# Designing a helical minibinder for ribosomal protein bL21

The target was large ribosomal subunit protein bL21.

Target sequence: MHKMYAIIVTGGKQYKVEAGKSIFVEKLDVKAGDKVTFDKVVFVGGDDVKIGQPYVDGASVEATVEKQGKDKKVVTFKYKPKKHTHTKQGHRQPYTKLTVDKINA

Starting binder sequence: SLEAAVRNAAGILRIMLEEGGTSPHHLRTARMVANVAERLLKEGPVPERLRRTAERRIREAREHASRMEALQ

Modelled complex:
Amino acid sequence: MHKMYAIIVTGGKQYKVEAGKSIFVEKLDVKAGDKVTFDKVVFVGGDDVKIGQPYVDGASVEATVEKQGKDKKVVTFKYKPKKHTHTKQGHRQPYTKLTVDKINA
Amino acid sequence: SLEAAVRNAAGILRIMLEEGGTSPHHLRTARMVANVAERLLKEGPVPERLRRTAERRIREAREHASRMEALQ
């Protein structure tokens, strides 16, 4: 018997999830300790596979918010010769760290 | 929708290829998803760019699985 996993969509991005593991997703409007349920499940893998059309009916992923944070990002440095303007911008991506509690499939 | 299913299958194959898993279970799952994607492409029309992407991902997944099985 193989460990079940799922792929969910949140914030326009896909994430592979397994019960008991943590993931970092696009920031959600939540607080540490909150419970979150993801119902946009595009794939369930394990002993068999289920592919959503677009989502796997009856599937969901329950998670607990661990923390909010920001990543360091590679600073993109580009010259725009129009009027010789120069802009340097550091960009840190907000995220929500979640512990995956359970995959319902 | 068929387009959504093909898009999901192609995306799943991309994720699996990026992981580069070599376990028998990973390779079996990749082949199963590739087979479903191929069947979906035969059920009806999808945007040409999506079709080409899905076909490439199917081919890549099958080639990866075959290469890893040959090493075992």
């Amino acid at each position: 018997m193989h460990k079940m996993y799922a792929i969910i969509v949140t914030g326009g991005k896909q994430y592979k999830v397994e019960a008991g593991k943590s993931i970092f997703v696009e920031k959600l409007d939540v607080k540490a300790g909150d419970k979150v349920t993801f119902d946009k499940v595009v794939f369930v893998g394990g002993d068999d596979v289920k592919i959503g059309q677009p989502y796997v009916d009856g599937a969901s992923v329950e998670a607990t918010v661990e923390k909010q944070g920001k990543d360091k990002k590679v600073v993109t440095f580009k010259y725009k010769p129009k009027k010789h303007t120069h802009t340097k911008q550091g960009h840190r991506q907000p995220y929500t760290k979640l512990t995956v509690d359970k995959i319902n499939a | 929708s068929l387009e959504a299913a093909v898009r999901n299958a192609a995306g799943i194959l991309r994720i699996m290829l990026e992981e580069g898993g070599t376990s028998p279970h990973h390779l079996r799952t990749a082949r199963m998803v590739a087979n479903v994607a191929e069947r979906l492409l035969k059920e009806g029309p999808v945007p040409e760019r999506l079709r080409r992407t899905a076909e490439r991902r199917i081919r890549e997944a099958r080639e990866h699985a075959s290469r890893m099985e040959a090493l075992q």

All structures and binding outcomes here were computed rather than measured.

## The two helices and the target loops

The first design made the replacement A9F in binder helix 1. Benchmarked against the starting template, it ranked far lower for predicted binding. A9 had only grazed target I51, whereas F9 packed on target I51 and G52. The binder shifted, and its N-terminal end lost contacts with target Q53 and P54. The ring probably needed more room than the original pose offered.

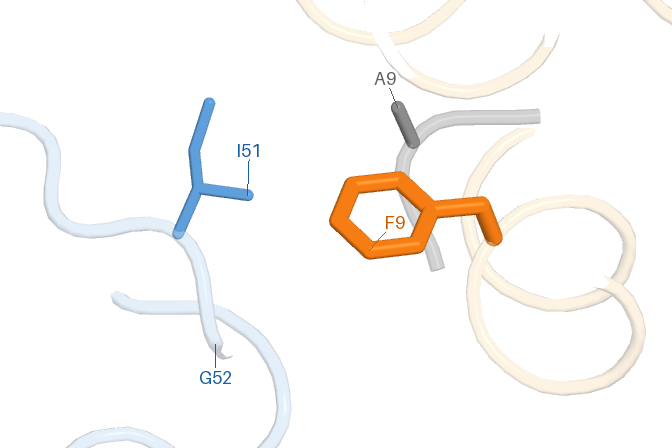
A9F beside target I51 and G52, with the old side chain in gray, the new one in orange and target residues in blue. In every panel, a dashed line is a polar contact in that particular model; the text counts only contacts that most of the models share.

With H26F in helix 2, the template was predicted to be outperformed as a binder. Neither side chain touched the target steadily, so the local contacts did not explain the gain. Elsewhere, binder I12 picked up target V42, the backbone of binder N8 hydrogen-bonded to target Q14, and some N-terminal contacts were exchanged. This design became the template.

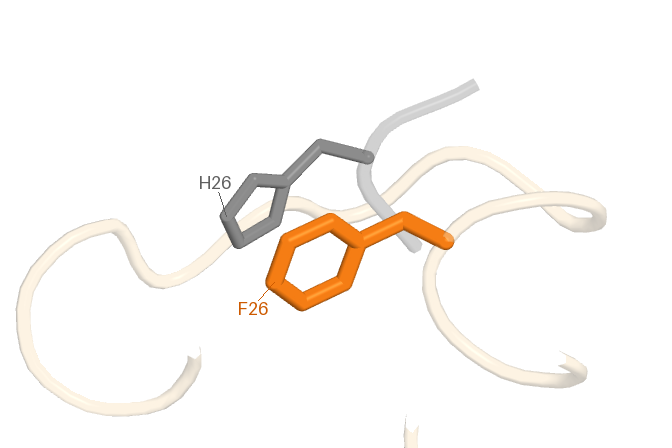
H26F, with no target residue near enough to be drawn.

Relative to that template, G11N in helix 1 and H25L in helix 2 made the modelled interaction weaker. N11 gained a hydrogen bond to target Q14, but the pose shifted. H25 had packed on target H2 and hydrogen-bonded to the backbone of target G46, which L25 merely brushed. Leucine has no polar group for that bond, a plausible cost, although the two replacements could not be separated.

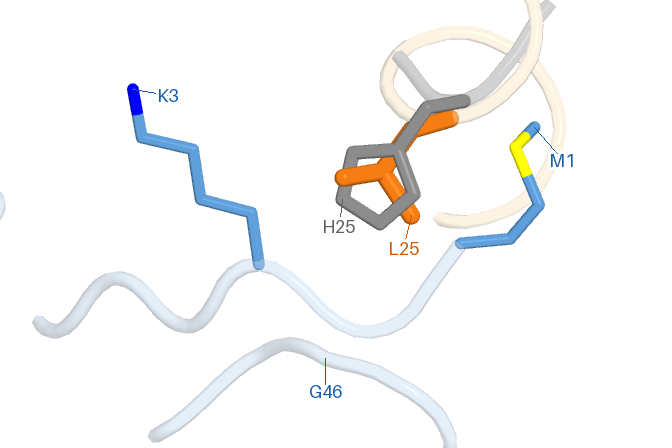
H25L near target M1, K3 and G46, with the old binder superimposed on the new pose.

## Helix 1 against the target strands

As a result of N8P in helix 1 and V33N in helix 2, a great deal of predicted affinity was lost, and no reliable pose emerged. N8 had packed on target V42 and hydrogen-bonded to target Q14 and P54, while V33 had rested on target F43 and I51. Proline disrupts helices and asparagine suits a hydrophobic patch poorly, so either could have been responsible.

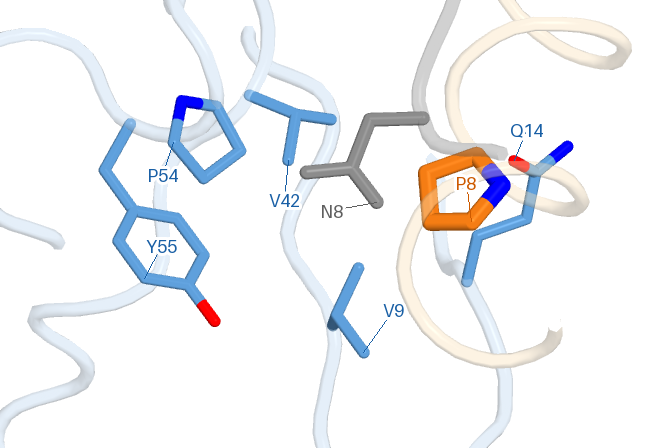
N8P among target V9, Q14, V42, P54 and Y55.

The design combining N8I in helix 1 with V36Y in helix 2 ranked below the template for predicted binding. I8 kept the backbone bond to target Q14 and packed on target V42 and P54, but could not reproduce the hydrogen bond from the asparagine side chain to the P54 backbone. Y36 retained valine's packing on target I51 and Q53 and added a bond to the backbone of target G52. The lost bond may have mattered more than the new one, though tyrosine's bulk was also a suspect.

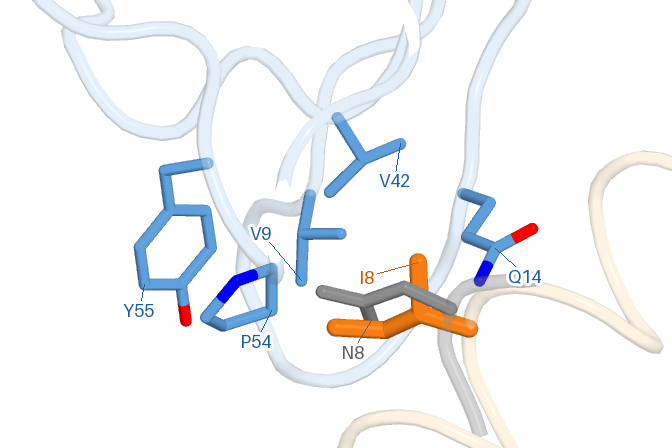
N8I with target V9, Q14, V42, P54 and Y55.

With A4I and M16F, both in helix 1, the design was expected to outperform the template. I4 packed on target P54, which alanine had scarcely reached. F16 packed on target F43, where methionine had made no steady contact. Both larger side chains covered nonpolar surface, which may explain their joint benefit. The pair was carried forward as the new template.

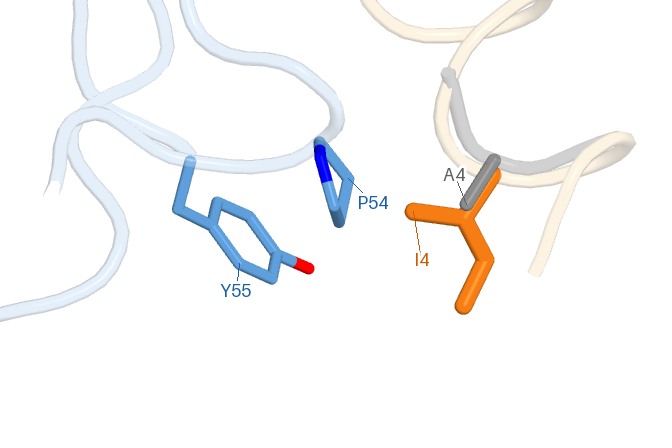
A4I next to target P54 and Y55.

Compared with this template, I15M in helix 1 made the predicted interaction much weaker. I15 had packed on target I7 and Q14, but M15 held only I7. Binder I12 also lost target V42 and binder T29 lost target F43, despite some gains elsewhere. Both side chains are hydrophobic, so the fit of the branched isoleucine probably mattered more than hydrophobicity alone.

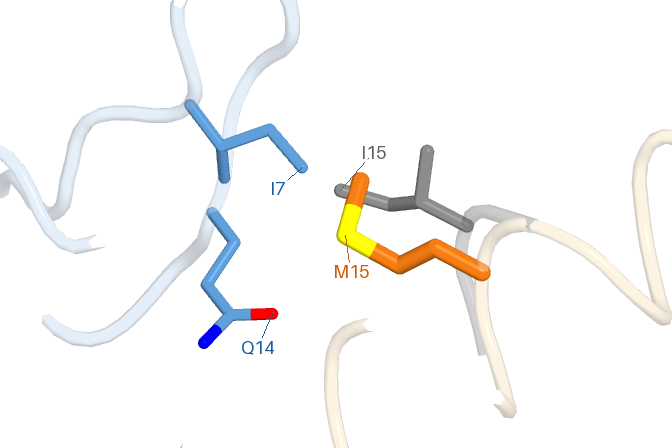
I15M against target I7 and Q14.

Following G11L and E19D in helix 1, computed affinity fell. L11 packed on target Q14, which glycine had hardly touched, and D19 preserved glutamate's salt bridge to target K16. However, the pose moved: binder N8 and I12 left target V42, and binder H25 lost its bond to target G46. Either the added bulk or the shorter acid might have pulled the helices out of place.

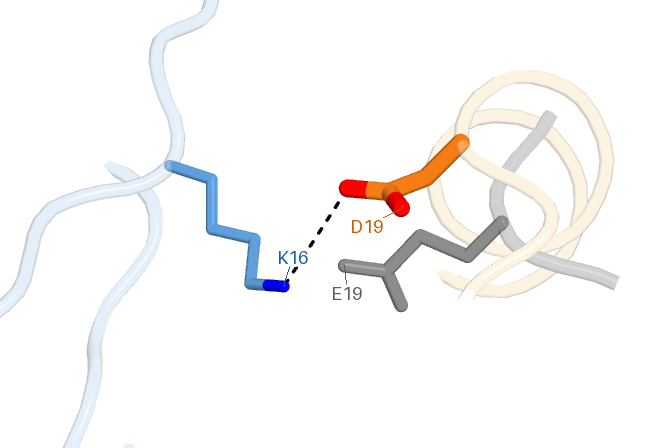
E19D facing target K16.

Set against the template, the design with N8R and F16M in helix 1 ranked far lower for predicted binding, with no dependable pose. N8 had packed on target V42 and bonded to the backbone of target P54, and F16 had lain on target F43. Methionine at position 16 had allowed a pose in earlier templates, so the long, charged arginine was the likelier cause.

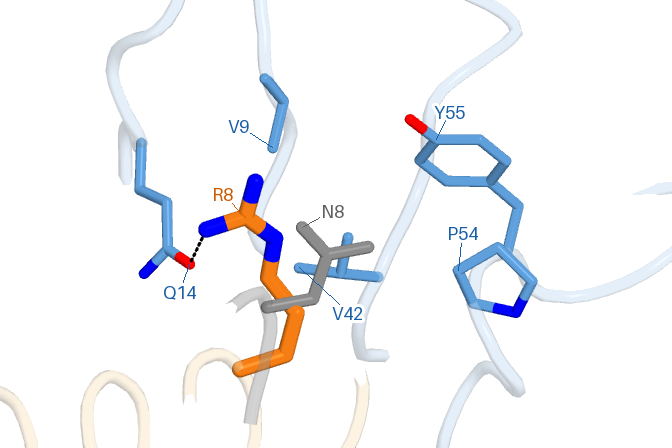
N8R among target V9, Q14, V42, P54 and Y55.

With A5S and F16A in helix 1, the template was roughly matched as a predicted binder and stayed in place. A5 had packed on target P54, while S5 only grazed target Q53 and P54. A16 lost the ring's contact with target F43. Neither contact therefore seemed essential, which cautioned against crediting the earlier gain to F16 alone.

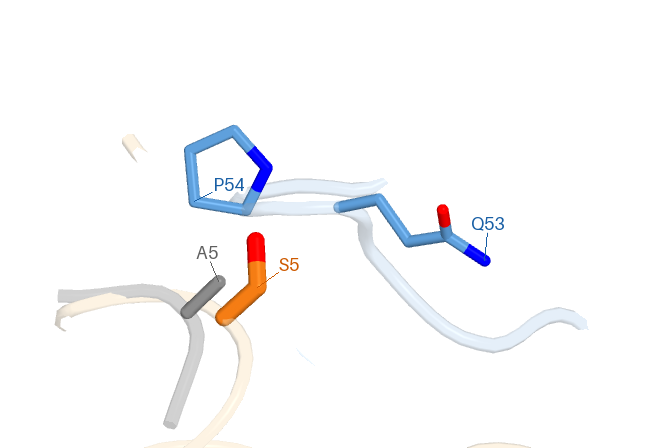
A5S beside target Q53 and P54.

## Charged and polar positions around the rim

Relative to the template, R14V in helix 1 and M32R in helix 2 left the modelled interaction about as strong as before. Binder R14 had only brushed target Q14, and V14 made no steady contact. R32 packed on target V49 as methionine had, probably using the nonpolar stretch of its side chain. Neither replacement was retained.

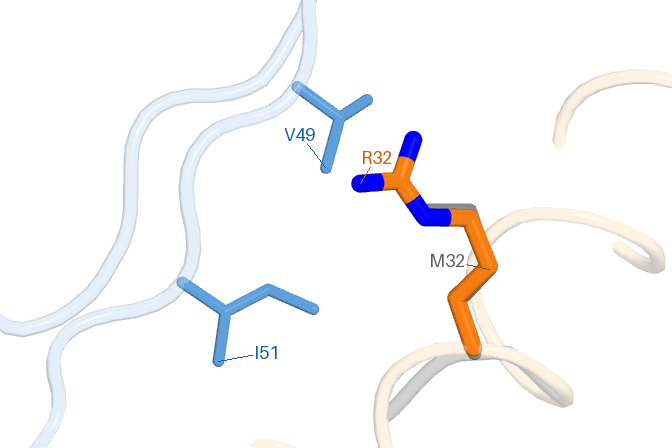
M32R near target V49 and I51.

As a result of E19R in helix 1, predicted affinity dropped sharply. E19 had formed a salt bridge with target K16, whereas R19 put a positive charge beside that positive lysine. Binder I12 also lost its packing on target I7. Repulsion between like charges was the natural explanation.

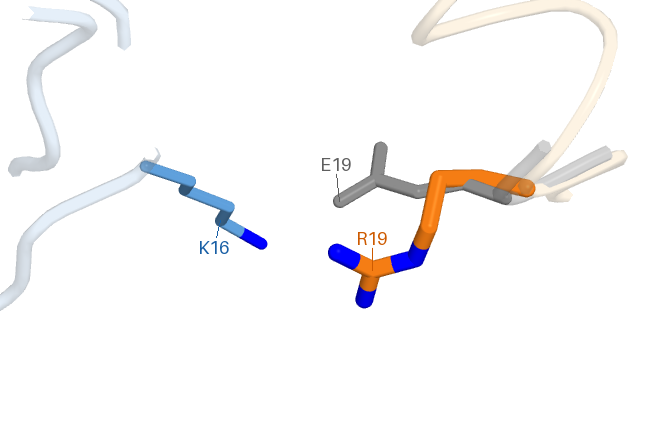
E19R facing target K16.

The design carrying A5N in helix 1 and L40N in helix 2 ranked above the template for predicted binding. A5 had packed on target P54, and N5 packed on target Q53 instead. L40 had barely reached Q53, but N40 hydrogen-bonded to it, while binder I4 let go of target P54. Amide side chains plausibly suited this polar glutamine, though neither was tested alone. This design became the template.

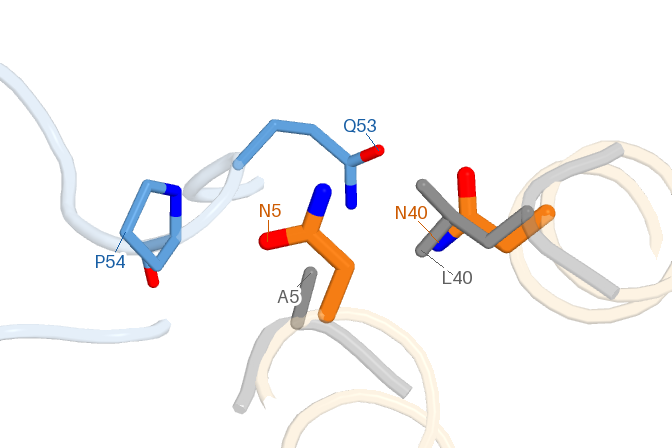
A5N and L40N near target Q53 and P54.

## The hydrophobic patch and its neighbours

With F16W in helix 1 and V33I in helix 2, the template remained the better predicted binder. W16 packed on target Y5 and F43, just as F16 did in this template. I33 kept target F43 but lost valine's contact with target I51. The larger side chains reached no new partners and may have crowded the patch.

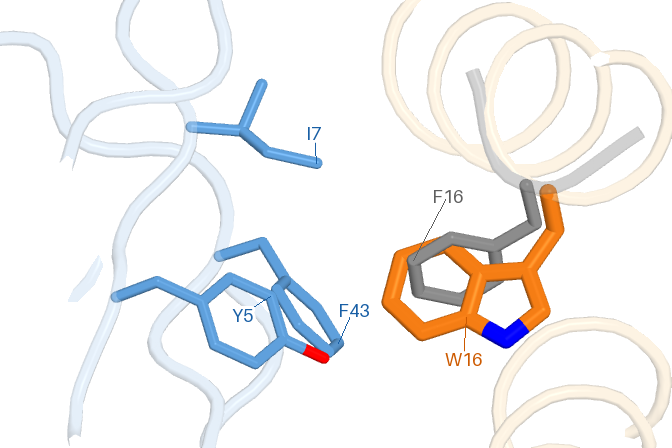
F16W over target Y5, I7 and F43.

Together, T29V and N40D in helix 2 made the predicted interaction neither clearly stronger nor weaker, and were not kept. V29 packed on target F43 and V49 like the similarly shaped threonine. D40 lost the hydrogen bond to target Q53, while binder I4 regained target P54 and binder V33 lost target I51. The bond from N40 thus appeared dispensable, unless other changes had compensated.

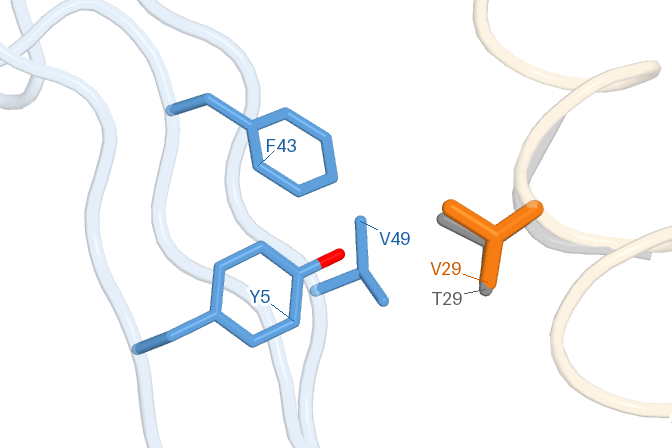
T29V beside target Y5, F43 and V49.

After G11S in helix 1, computed affinity was neither appreciably gained nor lost, so the template stood. Unlike glycine, S11 packed on target Q14, and binder R14 gained a hydrogen bond to the same residue. A small side chain apparently fitted here, but the extra contacts brought no evident advantage.

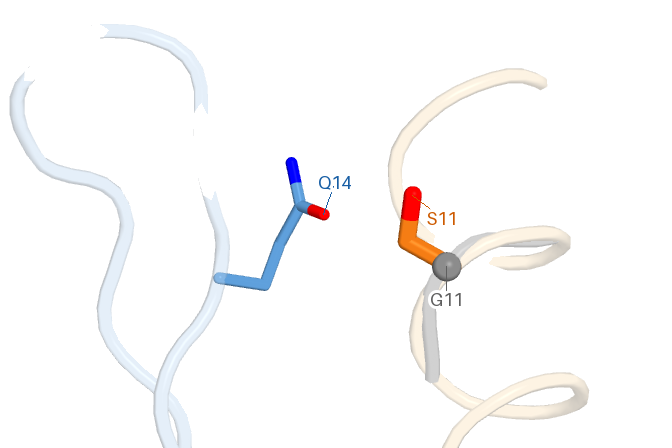
G11S next to target Q14.

Benchmarked against the template, the design with G11H and I15V in helix 1 ranked lower for predicted binding. H11 packed on and hydrogen-bonded to target Q14, which glycine had only skimmed. V15 kept target I7 but lost Q14, as M15 had. That loss may have been the cost, although every design with a residue larger than serine at position 11 had also fared worse, always alongside a second replacement.

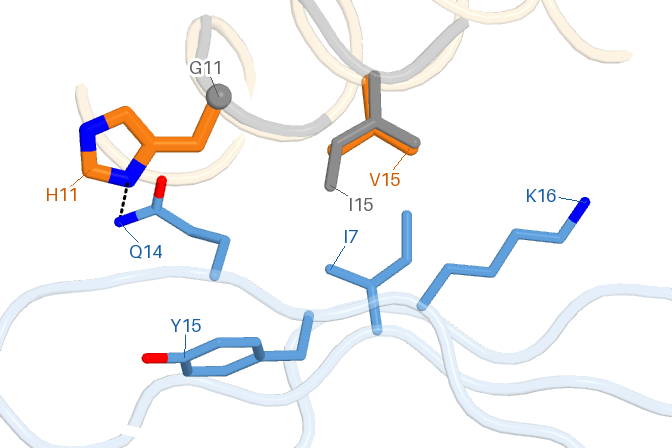
I15V and G11H near target I7, Q14, Y15 and K16.

With M32I in helix 2, the template was about matched as a predicted binder and was retained. M32 had packed on target V49, whereas I32 only brushed target I51, and binder T29 lost V49 too. Together with the arginine result, this suggested a tolerant position.

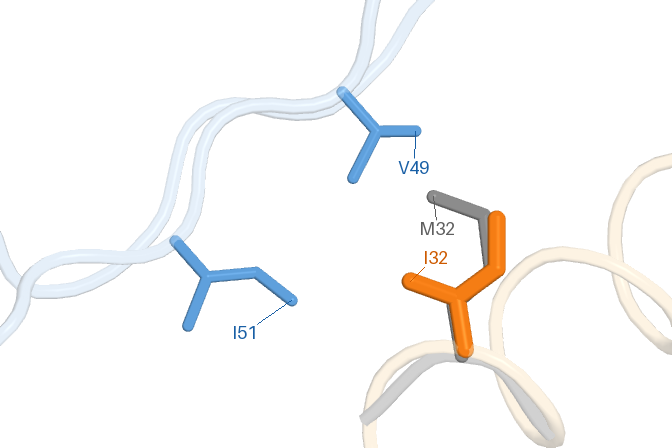
M32I near target V49 and I51.

Relative to the template, E19Y in helix 1 left the modelled interaction essentially unchanged, and it was not adopted. The salt bridge to target K16 disappeared, and Y19 made no steady contact. The large penalty for arginine had therefore probably come from adding a positive charge rather than from losing the bridge.

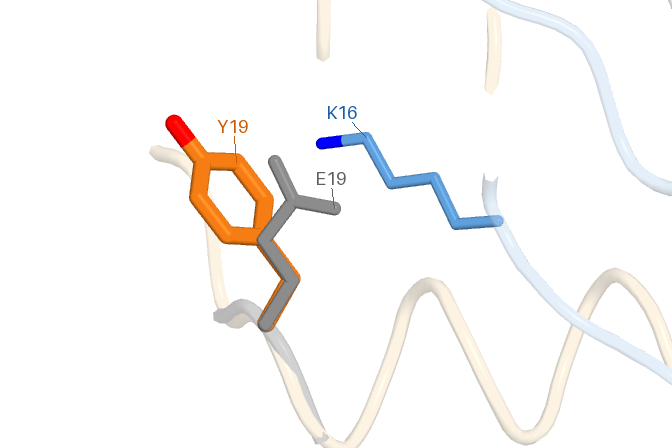
E19Y beside target K16.

## What the target wanted from a binder

The best design overall was the template completed by A5N and L40N, which also carried H26F, A4I and M16F. It ranked far above the start for predicted binding, and its interface was modelled with confidence.

Final binder sequence: SLEINVRNAAGILRIFLEEGGTSPHFLRTARMVANVAERNLKEGPVPERLRRTAERRIREAREHASRMEALQ

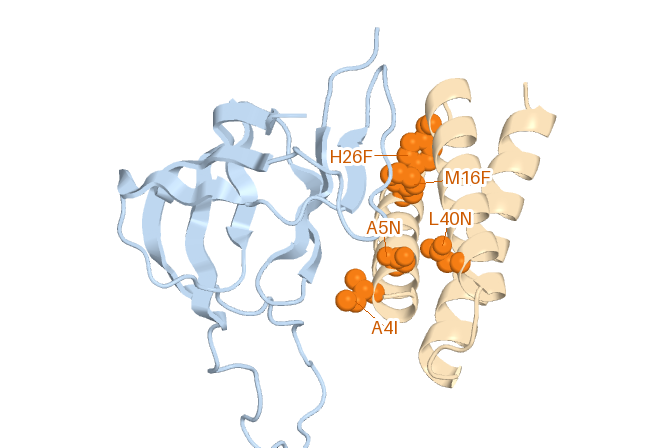
The final complex, with the target in pale blue, the binder in pale orange and side chains that differ from the start as orange spheres.

The predictions favored a closely fitted hydrophobic centre. Binder I12 lay on target I7, V42 and F43, and binder I15 on target I7 and Q14, where isoleucine did best. Binder F16 covered target Y5 and F43, although it seemed dispensable. From helix 2, T29, M32, V33 and V36 covered the patch formed by target F43, V49 and I51. Positions 29 and 32 tolerated change, while designs that enlarged the valines did worse, albeit with other replacements present.

Around that centre, the predictions favored polar side chains able to hydrogen-bond to the target backbone: binder N8 at target P54 and binder H25 at target G46. Every design that replaced either ranked lower, though neither was changed alone. Asparagines at binder positions 5 and 40 were favored as a pair beside target Q53, and F26 helped without steady contact.

The models favored keeping binder positions 9 and 11 small, and position 19 glutamate or a neutral residue such as tyrosine. They argued against bulk that displaced the helices, proline or arginine at position 8, methionine at position 15, and a positive charge facing target K16.